# Nanobody mutations against the Os05g0545200 protein from Oryza

Target, the Os05g0545200 protein from Oryza, numbered sequentially: MTPDDNALITLKKGSKLIKYSRKGKPKIREFRLSSDENTLVWYSHNKEKCLRLSSVSKVIPGQRTAVFRRFLRPEKDYLSFSLIYKNGQRSLDLVKYKFFVLVFINWG

Starting nanobody, numbered the same way along its own chain: QVQLQESGGGLVQPGGSLRLSCAASGRPLILRATGWFRQAPGKGREFVASIGVILGSTDYTDSVKGRFTISRDNAKNTMYLQMNNLKPEDTATYYCARGRRTRTARLPEEYDHWGQGTQVTVSS

Computed backbone of the complex, before any changes:
Amino acid sequence: MTPDDNALITLKKGSKLIKYSRKGKPKIREFRLSSDENTLVWYSHNKEKCLRLSSVSKVIPGQRTAVFRRFLRPEKDYLSFSLIYKNGQRSLDLVKYKFFVLVFINWG
Amino acid sequence: QVQLQESGGGLVQPGGSLRLSCAASGRPLILRATGWFRQAPGKGREFVASIGVILGSTDYTDSVKGRFTISRDNAKNTMYLQMNNLKPEDTATYYCARGRRTRTARLPEEYDHWGQGTQVTVSS
Repeated sequence: MTPDDNALITLKKGSKLIKYSRKGKPKIREFRLSSDENTLVWYSHNKEKCLRLSSVSKVIPGQRTAVFRRFLRPEKDYLSFSLIYKNGQRSLDLVKYKFFVLVFINWG
Repeated sequence: QVQLQESGGGLVQPGGSLRLSCAASGRPLILRATGWFRQAPGKGREFVASIGVILGSTDYTDSVKGRFTISRDNAKNTMYLQMNNLKPEDTATYYCARGRRTRTARLPEEYDHWGQGTQVTVSS
């Protein structure tokens, strides 16, 4: 079911996603959208990481980036998406961790 | 709070082209579908085109398919409507709008913020 307003509220409260990286194994991270909706925030090794959404050029559904190809999970493709930034040179590659977090399915 | 500002309207001859812009401030457009509507005198607000969050997700009313192209530049937080091969029937005030959801929609009720409009006039 798809009330997009409820999905935005859920993302603002925080959502666990599996984050793929250029090195190492995928890890579960909590992602939160800032209150002004301009910044996606998560933590890695007790350091705050962020991505300003104005730097994102596109959202690609599925496991289609080089980062994803390191650990393809075809059965998770429908739960996967990438945010492309830095003029197409970088990606933030994410998979829905819990089956009922709908906001990222609508993106991916 | 989001603000939408259209620009790029004007007077053009039939067969001509215009590019409309919709600059957003306050909130990013990437999280919502966005669209263009138009209103001619004596008529209701008509759906023209929309673009969703998912790559390649666009929708057009039949009368503009092949002539109009909607696009979005997320770095500039701006949506565009490229209008080619313009016809007198395209004469209207054009409005940009931000959707309530991530997917494209044709009904005005699916949009929660609107620009002030820009006039497009196509006449010989």

Structures and outcomes here are all computed by a structure prediction model, not measured, and real binding may differ.

## CDR1, CDR2 and the acidic patches

Step 1 combines P28R/V53W, one mutation in the first binding loop (CDR1) and one in the second (CDR2). The pair is predicted to be harmful, and the reference stays as it was. In the reference, P28 packs against E37, N38 and L53 of the target, while V53 only grazes target V59. With both changes, the model no longer places the binder with confidence, so no new contacts can be read. Arginine could in principle pair with E37, but a long charged side chain is probably a poor replacement for compact packing against L53. The step cannot separate this from the effect of the much larger tryptophan.

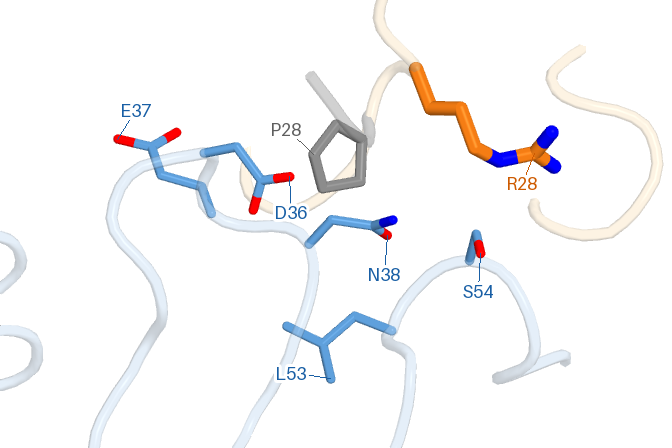
Close-up of P28R with target residues D36, E37, N38, L53 and S54; the old side chain is gray, the new one orange and the target blue. Each close-up shows one of several predicted models, with close polar atoms joined by dashes; the discussion ignores those that don't recur across predictions.

Step 2 moves to the third loop, CDR3, with R100N/R103W. Computed binding goes down, and neither mutation is kept. R100 lightly touches D4 and D5 near the start of the target, and R103 has no lasting target contact. The variant's placement becomes uncertain. A plausible reason is that asparagine gives up a positive charge facing two acidic residues, though the tryptophan at 103 may share the blame.

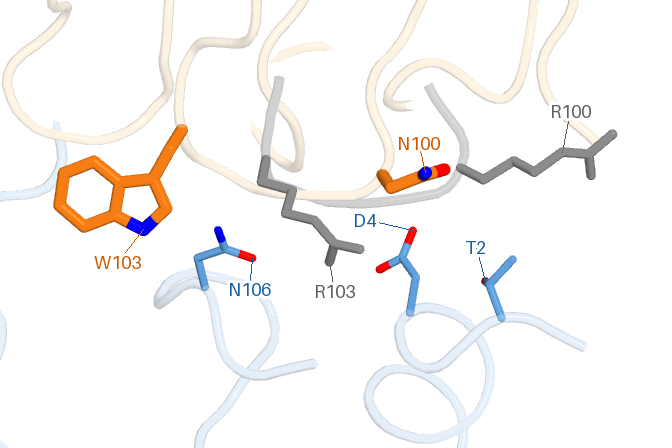
Close-up of R103W and R100N with target residues T2, D4 and N106.

Step 3 returns to CDR1 with G26N/P28E. This too is predicted to be harmful, so the reference is unchanged. G26 sits lightly against target D36 and N38, next to the P28 contacts with E37, N38 and L53. The model finds no dependable position for the variant. Glutamate would bring a negative charge up to D36 and E37, which are also negative, and repulsion is the likely problem. Whether the added side chain at position 26 also hurts is left open.

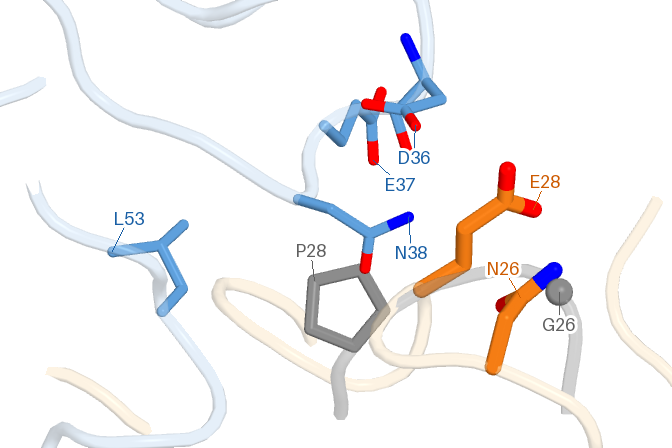
Close-up of P28E and G26N, laid onto the earlier design's pose, with target residues D36, E37, N38 and L53.

## L31, I30 and the tip of CDR3

In step 4 the mutations are L31F/T102I, and computed binding goes down; the reference carries on unmodified. L31, in CDR1, packs on E37 and L53 of the target. T102, in CDR3, makes a backbone H-bond to D4 and packs on N106. Both new side chains are hydrophobic, yet the predicted complex loses its definition. Phenylalanine is bulkier than leucine and may not fit the same space, but isoleucine at 102 could equally be responsible.

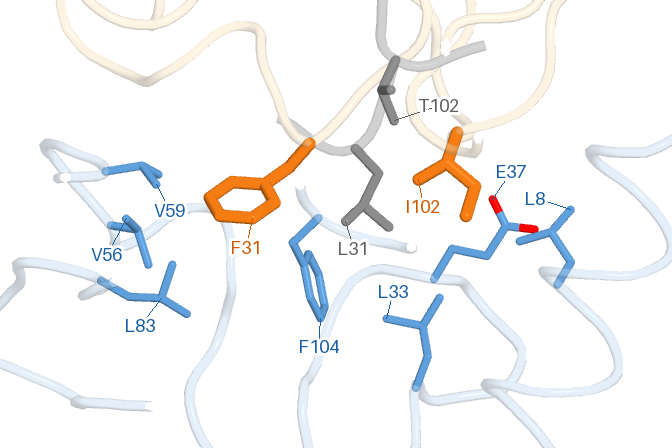
Close-up of L31F and T102I with target residues L8, L33, E37, V56, V59, L83 and F104.

Step 5 tests the same two positions with L31S/T102K. The combination is predicted to be harmful and is set aside. The starting contacts are again those of L31 with E37 and L53, and of T102 with D4 and N106. No trustworthy arrangement emerges for the variant. Serine is small and polar, so it probably cannot replace leucine's hydrophobic contact with L53. Lysine might have been expected to suit acidic D4, but any such benefit does not show in the result.

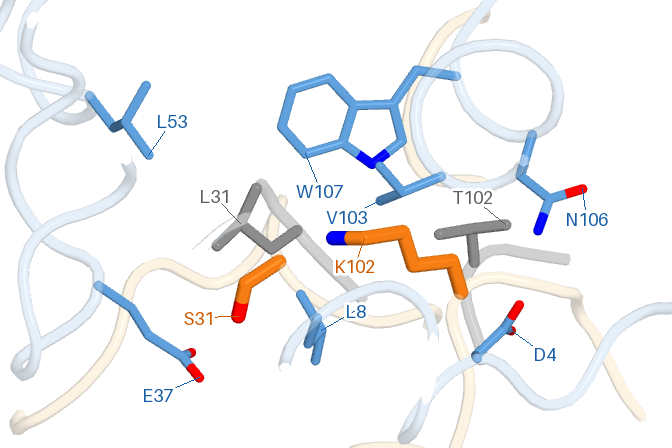
Close-up of T102K and L31S, laid onto the earlier design's pose, with target residues D4, L8, E37, L53, V103, N106 and W107.

Step 6 pairs I30N/T102H. Computed binding goes down once these are in place, and the reference is retained. I30, in CDR1, packs on target V56 and V59, a hydrophobic pair, while T102 keeps its contacts with D4 and N106. The variant has no clearly predicted binding mode. The likeliest weakness is polar asparagine facing two valines, although the histidine is not cleared by this test.

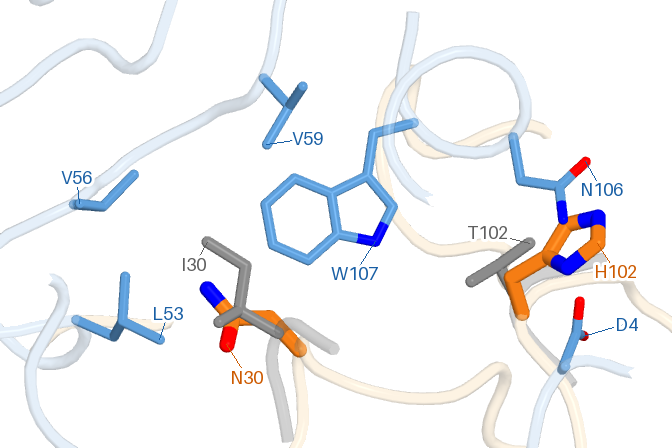
Close-up of T102H and I30N, laid onto the earlier design's pose, with target residues D4, L53, V56, V59, N106 and W107.

Step 7 introduces A33P/R101Y. The pair is predicted to be harmful, leaving the reference in place. A33 lies in CDR1 without a steady target contact, and R101 in CDR3 packs on target D4. The model is unsure where the mutated binder sits. Proline restricts the backbone, so it may disturb CDR1 even from a position that does not touch the target. Tyrosine also removes a positive charge beside D4, and the two effects cannot be told apart here.

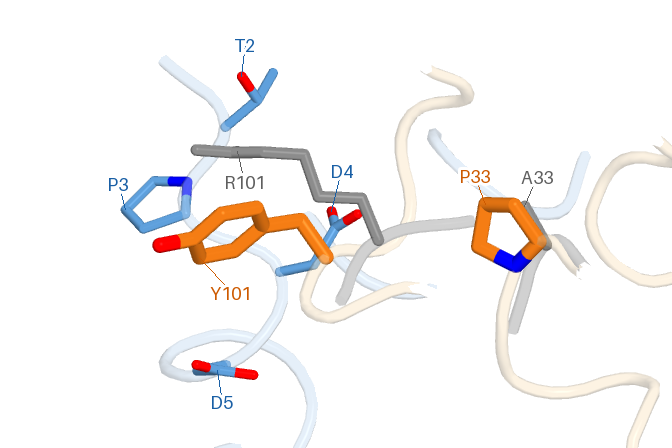
Close-up of R101Y and A33P, laid onto the earlier design's pose, with target residues T2, P3, D4 and D5.

Step 8 makes R32Y/I54F, and computed binding goes down; neither mutation is adopted. In the reference, R32 of CDR1 forms a salt bridge with target D5, and I54 of CDR2 packs on P61 and W107. Confidence in the docked arrangement disappears. Tyrosine cannot form the salt bridge that arginine makes, which is a reasonable explanation. Phenylalanine stays hydrophobic but is larger than isoleucine, and its own effect is unknown.

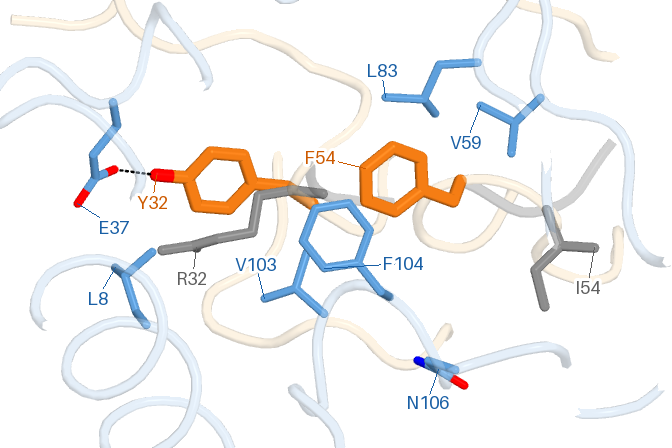
Close-up of I54F and R32Y with target residues L8, E37, V59, L83, V103, F104 and N106.

## The hydrophobic strand and the CDR1 edge

Step 9 tries I30M/L55K. The two together are predicted to be harmless, close enough to the reference that it is not replaced. The binder does shift on the target, however. Position 30 leaves V56 and V59 for F104 and W107, and the backbone H-bond of position 55 moves from V59 to N106, with K55 also packing on G108. R27 exchanges its salt bridge with E37 for contact with D36, while L31 gains packing on L8. Methionine's flexible hydrophobic side chain probably helps it find the new aromatic partners.

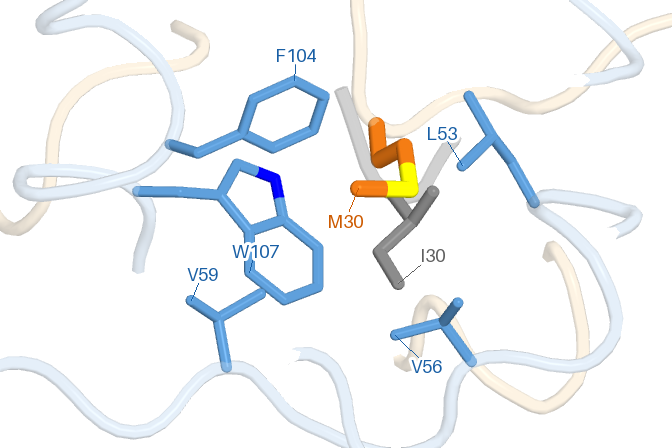
Close-up of I30M with target residues L53, V56, V59, F104 and W107.

Step 10 changes R27H/R103N, and the pair is predicted to be harmful; the reference does not move. R27, in CDR1, forms a salt bridge with target E37 but also lies close to K12, which carries the same charge. R103 has no steady contact. The variant cannot be positioned reliably. Since the charge on R27 has both a favorable and an unfavorable neighbor, the contacts do not explain the loss or show which mutation causes it.

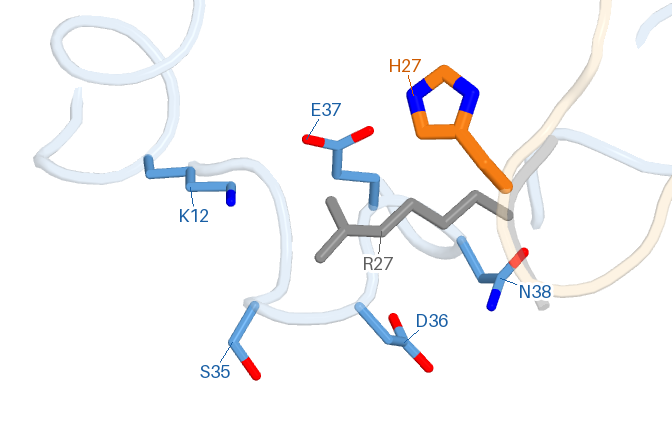
Close-up of R27H, laid onto the earlier design's pose, with target residues K12, S35, D36, E37 and N38.

Step 11 joins L55Q/R101Y. Computed binding stays about level, a harmless result, and the reference is kept. Q55 preserves the backbone-to-backbone H-bond with target V59, as might be expected when only the side chain changes. Y101 touches D4 more loosely than R101 did. Elsewhere, R32 gains a salt bridge with E37, while P28 loses L53 and L31 loses E37. Because R101Y is tolerated in this pairing, A33P looks the more suspect half of step 7, though that remains unproven.

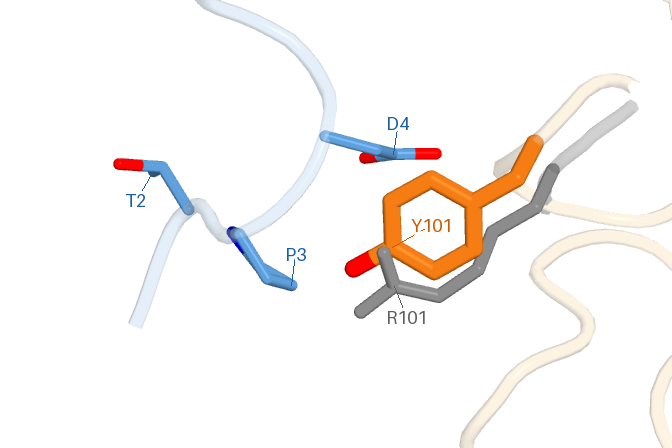
Close-up of R101Y with target residues T2, P3 and D4.

Step 12 brings G26T/L31F, and computed binding goes down, so the reference remains the same. G26 starts with light contact to target D36 and N38, and L31 with packing on E37 and L53. Once more, the prediction gives no firm interface. L31F has now failed to help beside two different partners, which fits the idea that phenylalanine is too bulky there. Threonine adds a side chain where glycine has none, so it could also contribute.

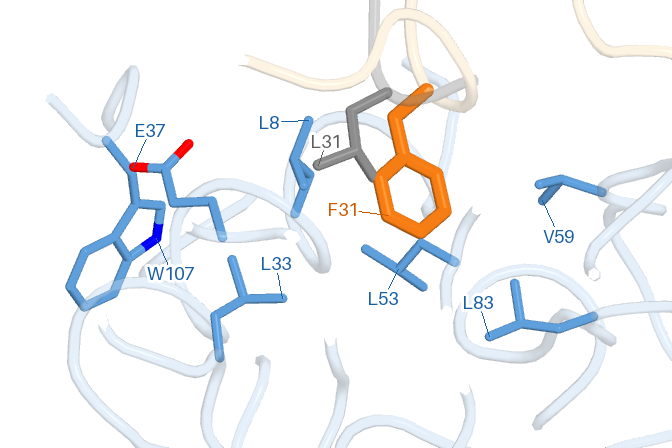
Close-up of L31F with target residues L8, L33, E37, L53, V59, L83 and W107.

## CDR1 against L53 and N38

Step 13 applies I30V/R103N. The pair is predicted to be helpful, and both mutations enter the reference. V30 keeps its packing on target V56 and replaces V59 with L53. N74, in the framework, also begins to pack on S57, while L31 loses its contact with E37. Valine is smaller than isoleucine but still hydrophobic, so it probably suits this surface. R103N has no steady target contact before or after, and its share of the gain is unknown.

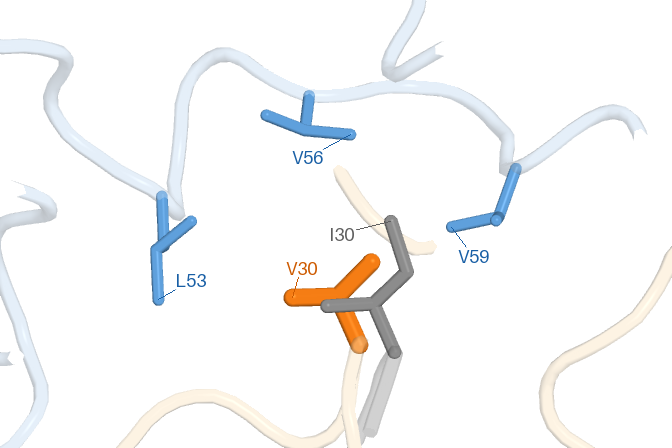
Close-up of I30V with target residues L53, V56 and V59.

Step 14 adds P28S/T34V to that design. Computed binding goes up, and the variant becomes the reference. P28 had packed on target E37, N38 and L53; S28 keeps L53 and makes a backbone H-bond to N38. G26 gains a backbone H-bond to N38 as well, and R101 packs on T2. Unlike proline, serine has a backbone NH available for H-bonding, which may help the loop meet polar N38. Position 34 has no steady target contact in either design, so the contacts do not reveal what T34V adds.

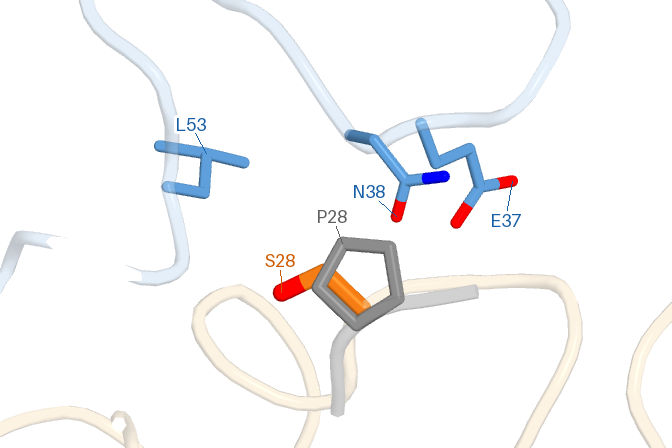
Close-up of P28S with target residues E37, N38 and L53.

Step 15 tests S28T/R32Q on the updated reference. The result is predicted to be harmful, and both mutations are dropped. T28 retains the backbone H-bond to N38 and the packing on L53. R32, by contrast, had packed on target L8 and formed a salt bridge with E37, whereas Q32 only brushes K12. The binder shifts, and R98 loses its own salt bridge with E37. T102 gains H-bonds to D5 and packing on L8, but these do not make up the difference. Neutral glutamine cannot replace arginine's charge, which is the likely cause.

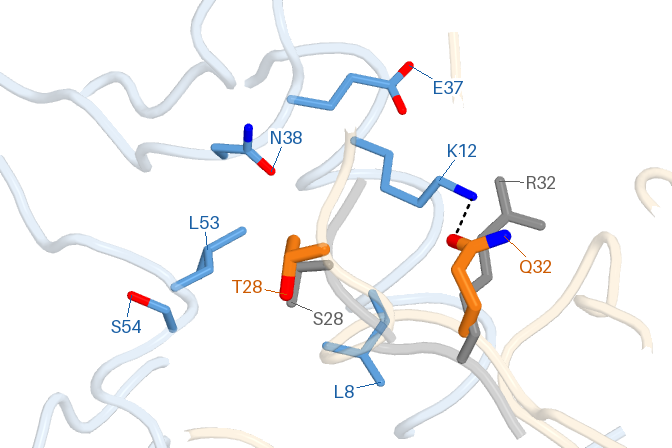
Close-up of S28T and R32Q with target residues L8, K12, E37, N38, L53 and S54.

## CDR1 at E37 and CDR2 at V59

Step 16 makes R27M/I54M, and the pair is predicted to be strongly helpful: computed binding goes up by a large margin, and both mutations are carried forward. M27 gives up the salt bridge with target E37 and the nearness to K12, but still packs on E37. I54 had packed on P61 alone; M54 reaches V59, P61 and F81. L31 and T102 both gain packing on L8, while G26 and R98 lose polar contacts. Methionine's long, flexible hydrophobic side chain plausibly suits the V59, P61 and F81 surface. How the gain divides between the two mutations is unknown.

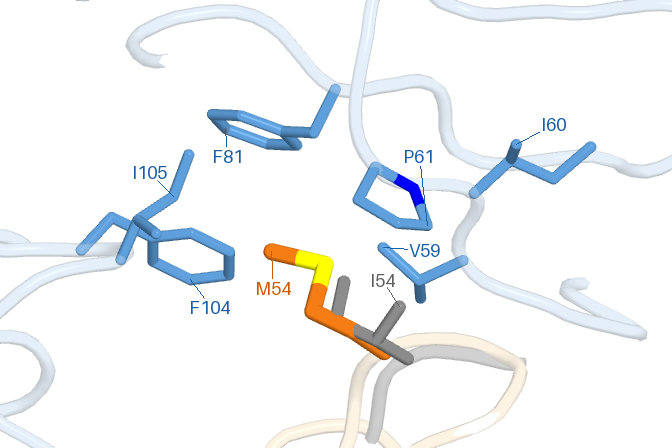
Close-up of I54M with target residues V59, I60, P61, F81, F104 and I105.

Step 17 follows with M27A/V53L. Computed binding is essentially unchanged, so the pair counts as harmless and the reference stands. A27 packs on target D36 instead of E37, and L53 of the binder keeps the contact with V59. S28 gains a backbone-to-backbone H-bond with D36, but V30 loses V56 and N74 loses its H-bond to the backbone of S57. Leucine probably holds its place because it is hydrophobic like valine.

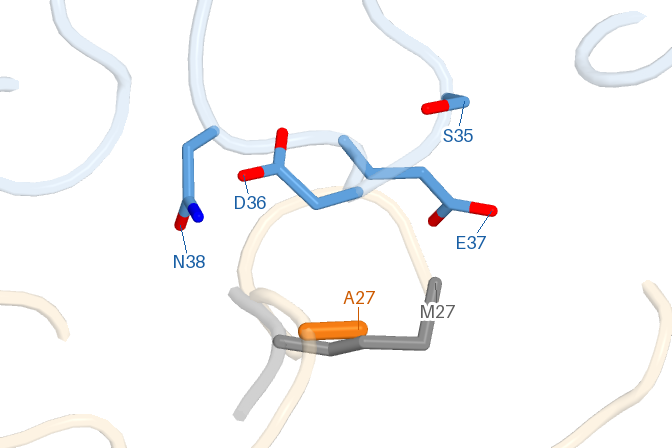
Close-up of M27A with target residues S35, D36, E37 and N38.

## The best design as a whole

The overall best is the design from step 16, predicted to be far better than the start. It carries R27M, P28S, I30V, T34V, I54M and R103N.

Final nanobody: QVQLQESGGGLVQPGGSLRLSCAASGMSLVLRAVGWFRQAPGKGREFVASIGVMLGSTDYTDSVKGRFTISRDNAKNTMYLQMNNLKPEDTATYYCARGRRTNTARLPEEYDHWGQGTQVTVSS

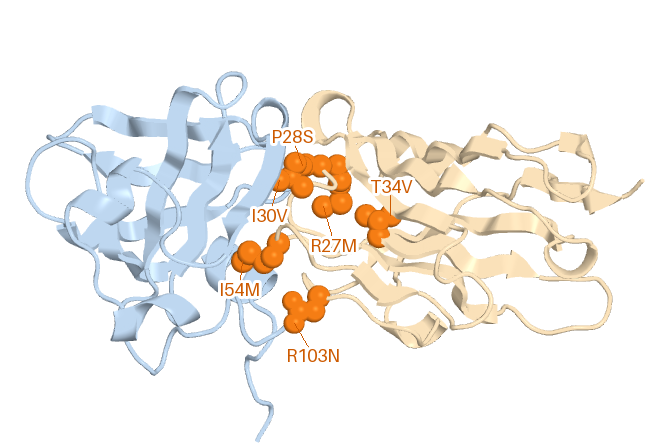
The whole final complex, with the target pale blue, the binder pale orange and the side chains that differ from the start shown as orange spheres.

## What this target wants from a binder

The predictions favor a hydrophobic core flanked by polar and charged contacts. In CDR2, position 54 faces target V59, P61 and F81, where flexible methionine appears in the best design; phenylalanine appears only in a harmful pair. Position 53 sits against V59 and accepts valine or leucine, while tryptophan is doubtful. Position 55 holds its place through a backbone H-bond to V59, so its side chain seems less critical.

In CDR1, valine is favored at position 30, against L53 and V56, and asparagine is a poor prospect. Leucine is favored at 31, where it reaches L8, L33 and L53; both phenylalanine and serine appear only in harmful pairs. Serine is favored at 28, beside N38 and L53, over arginine or glutamate. Threonine there keeps the same contacts, and its one harmful test also included R32Q.

Arginine at 32 is worth keeping for its salt bridge with E37, since both replacements come in harmful pairs. Position 27 does not need a positive charge: methionine belongs to the best design, and alanine is tolerated. Glycine at 26 and alanine at 33 are safer left alone.

In CDR3, the predictions favor keeping T102, which packs on L8, because isoleucine, lysine and histidine all appear in harmful pairs. R100 and R101 meet N6 and D5 in the best design, although tyrosine at 101 is tolerated once. In the framework, N74 is worth preserving for its H-bond to the backbone of S57. Most of these mutations were tested in pairs, so the advice on any single position remains tentative.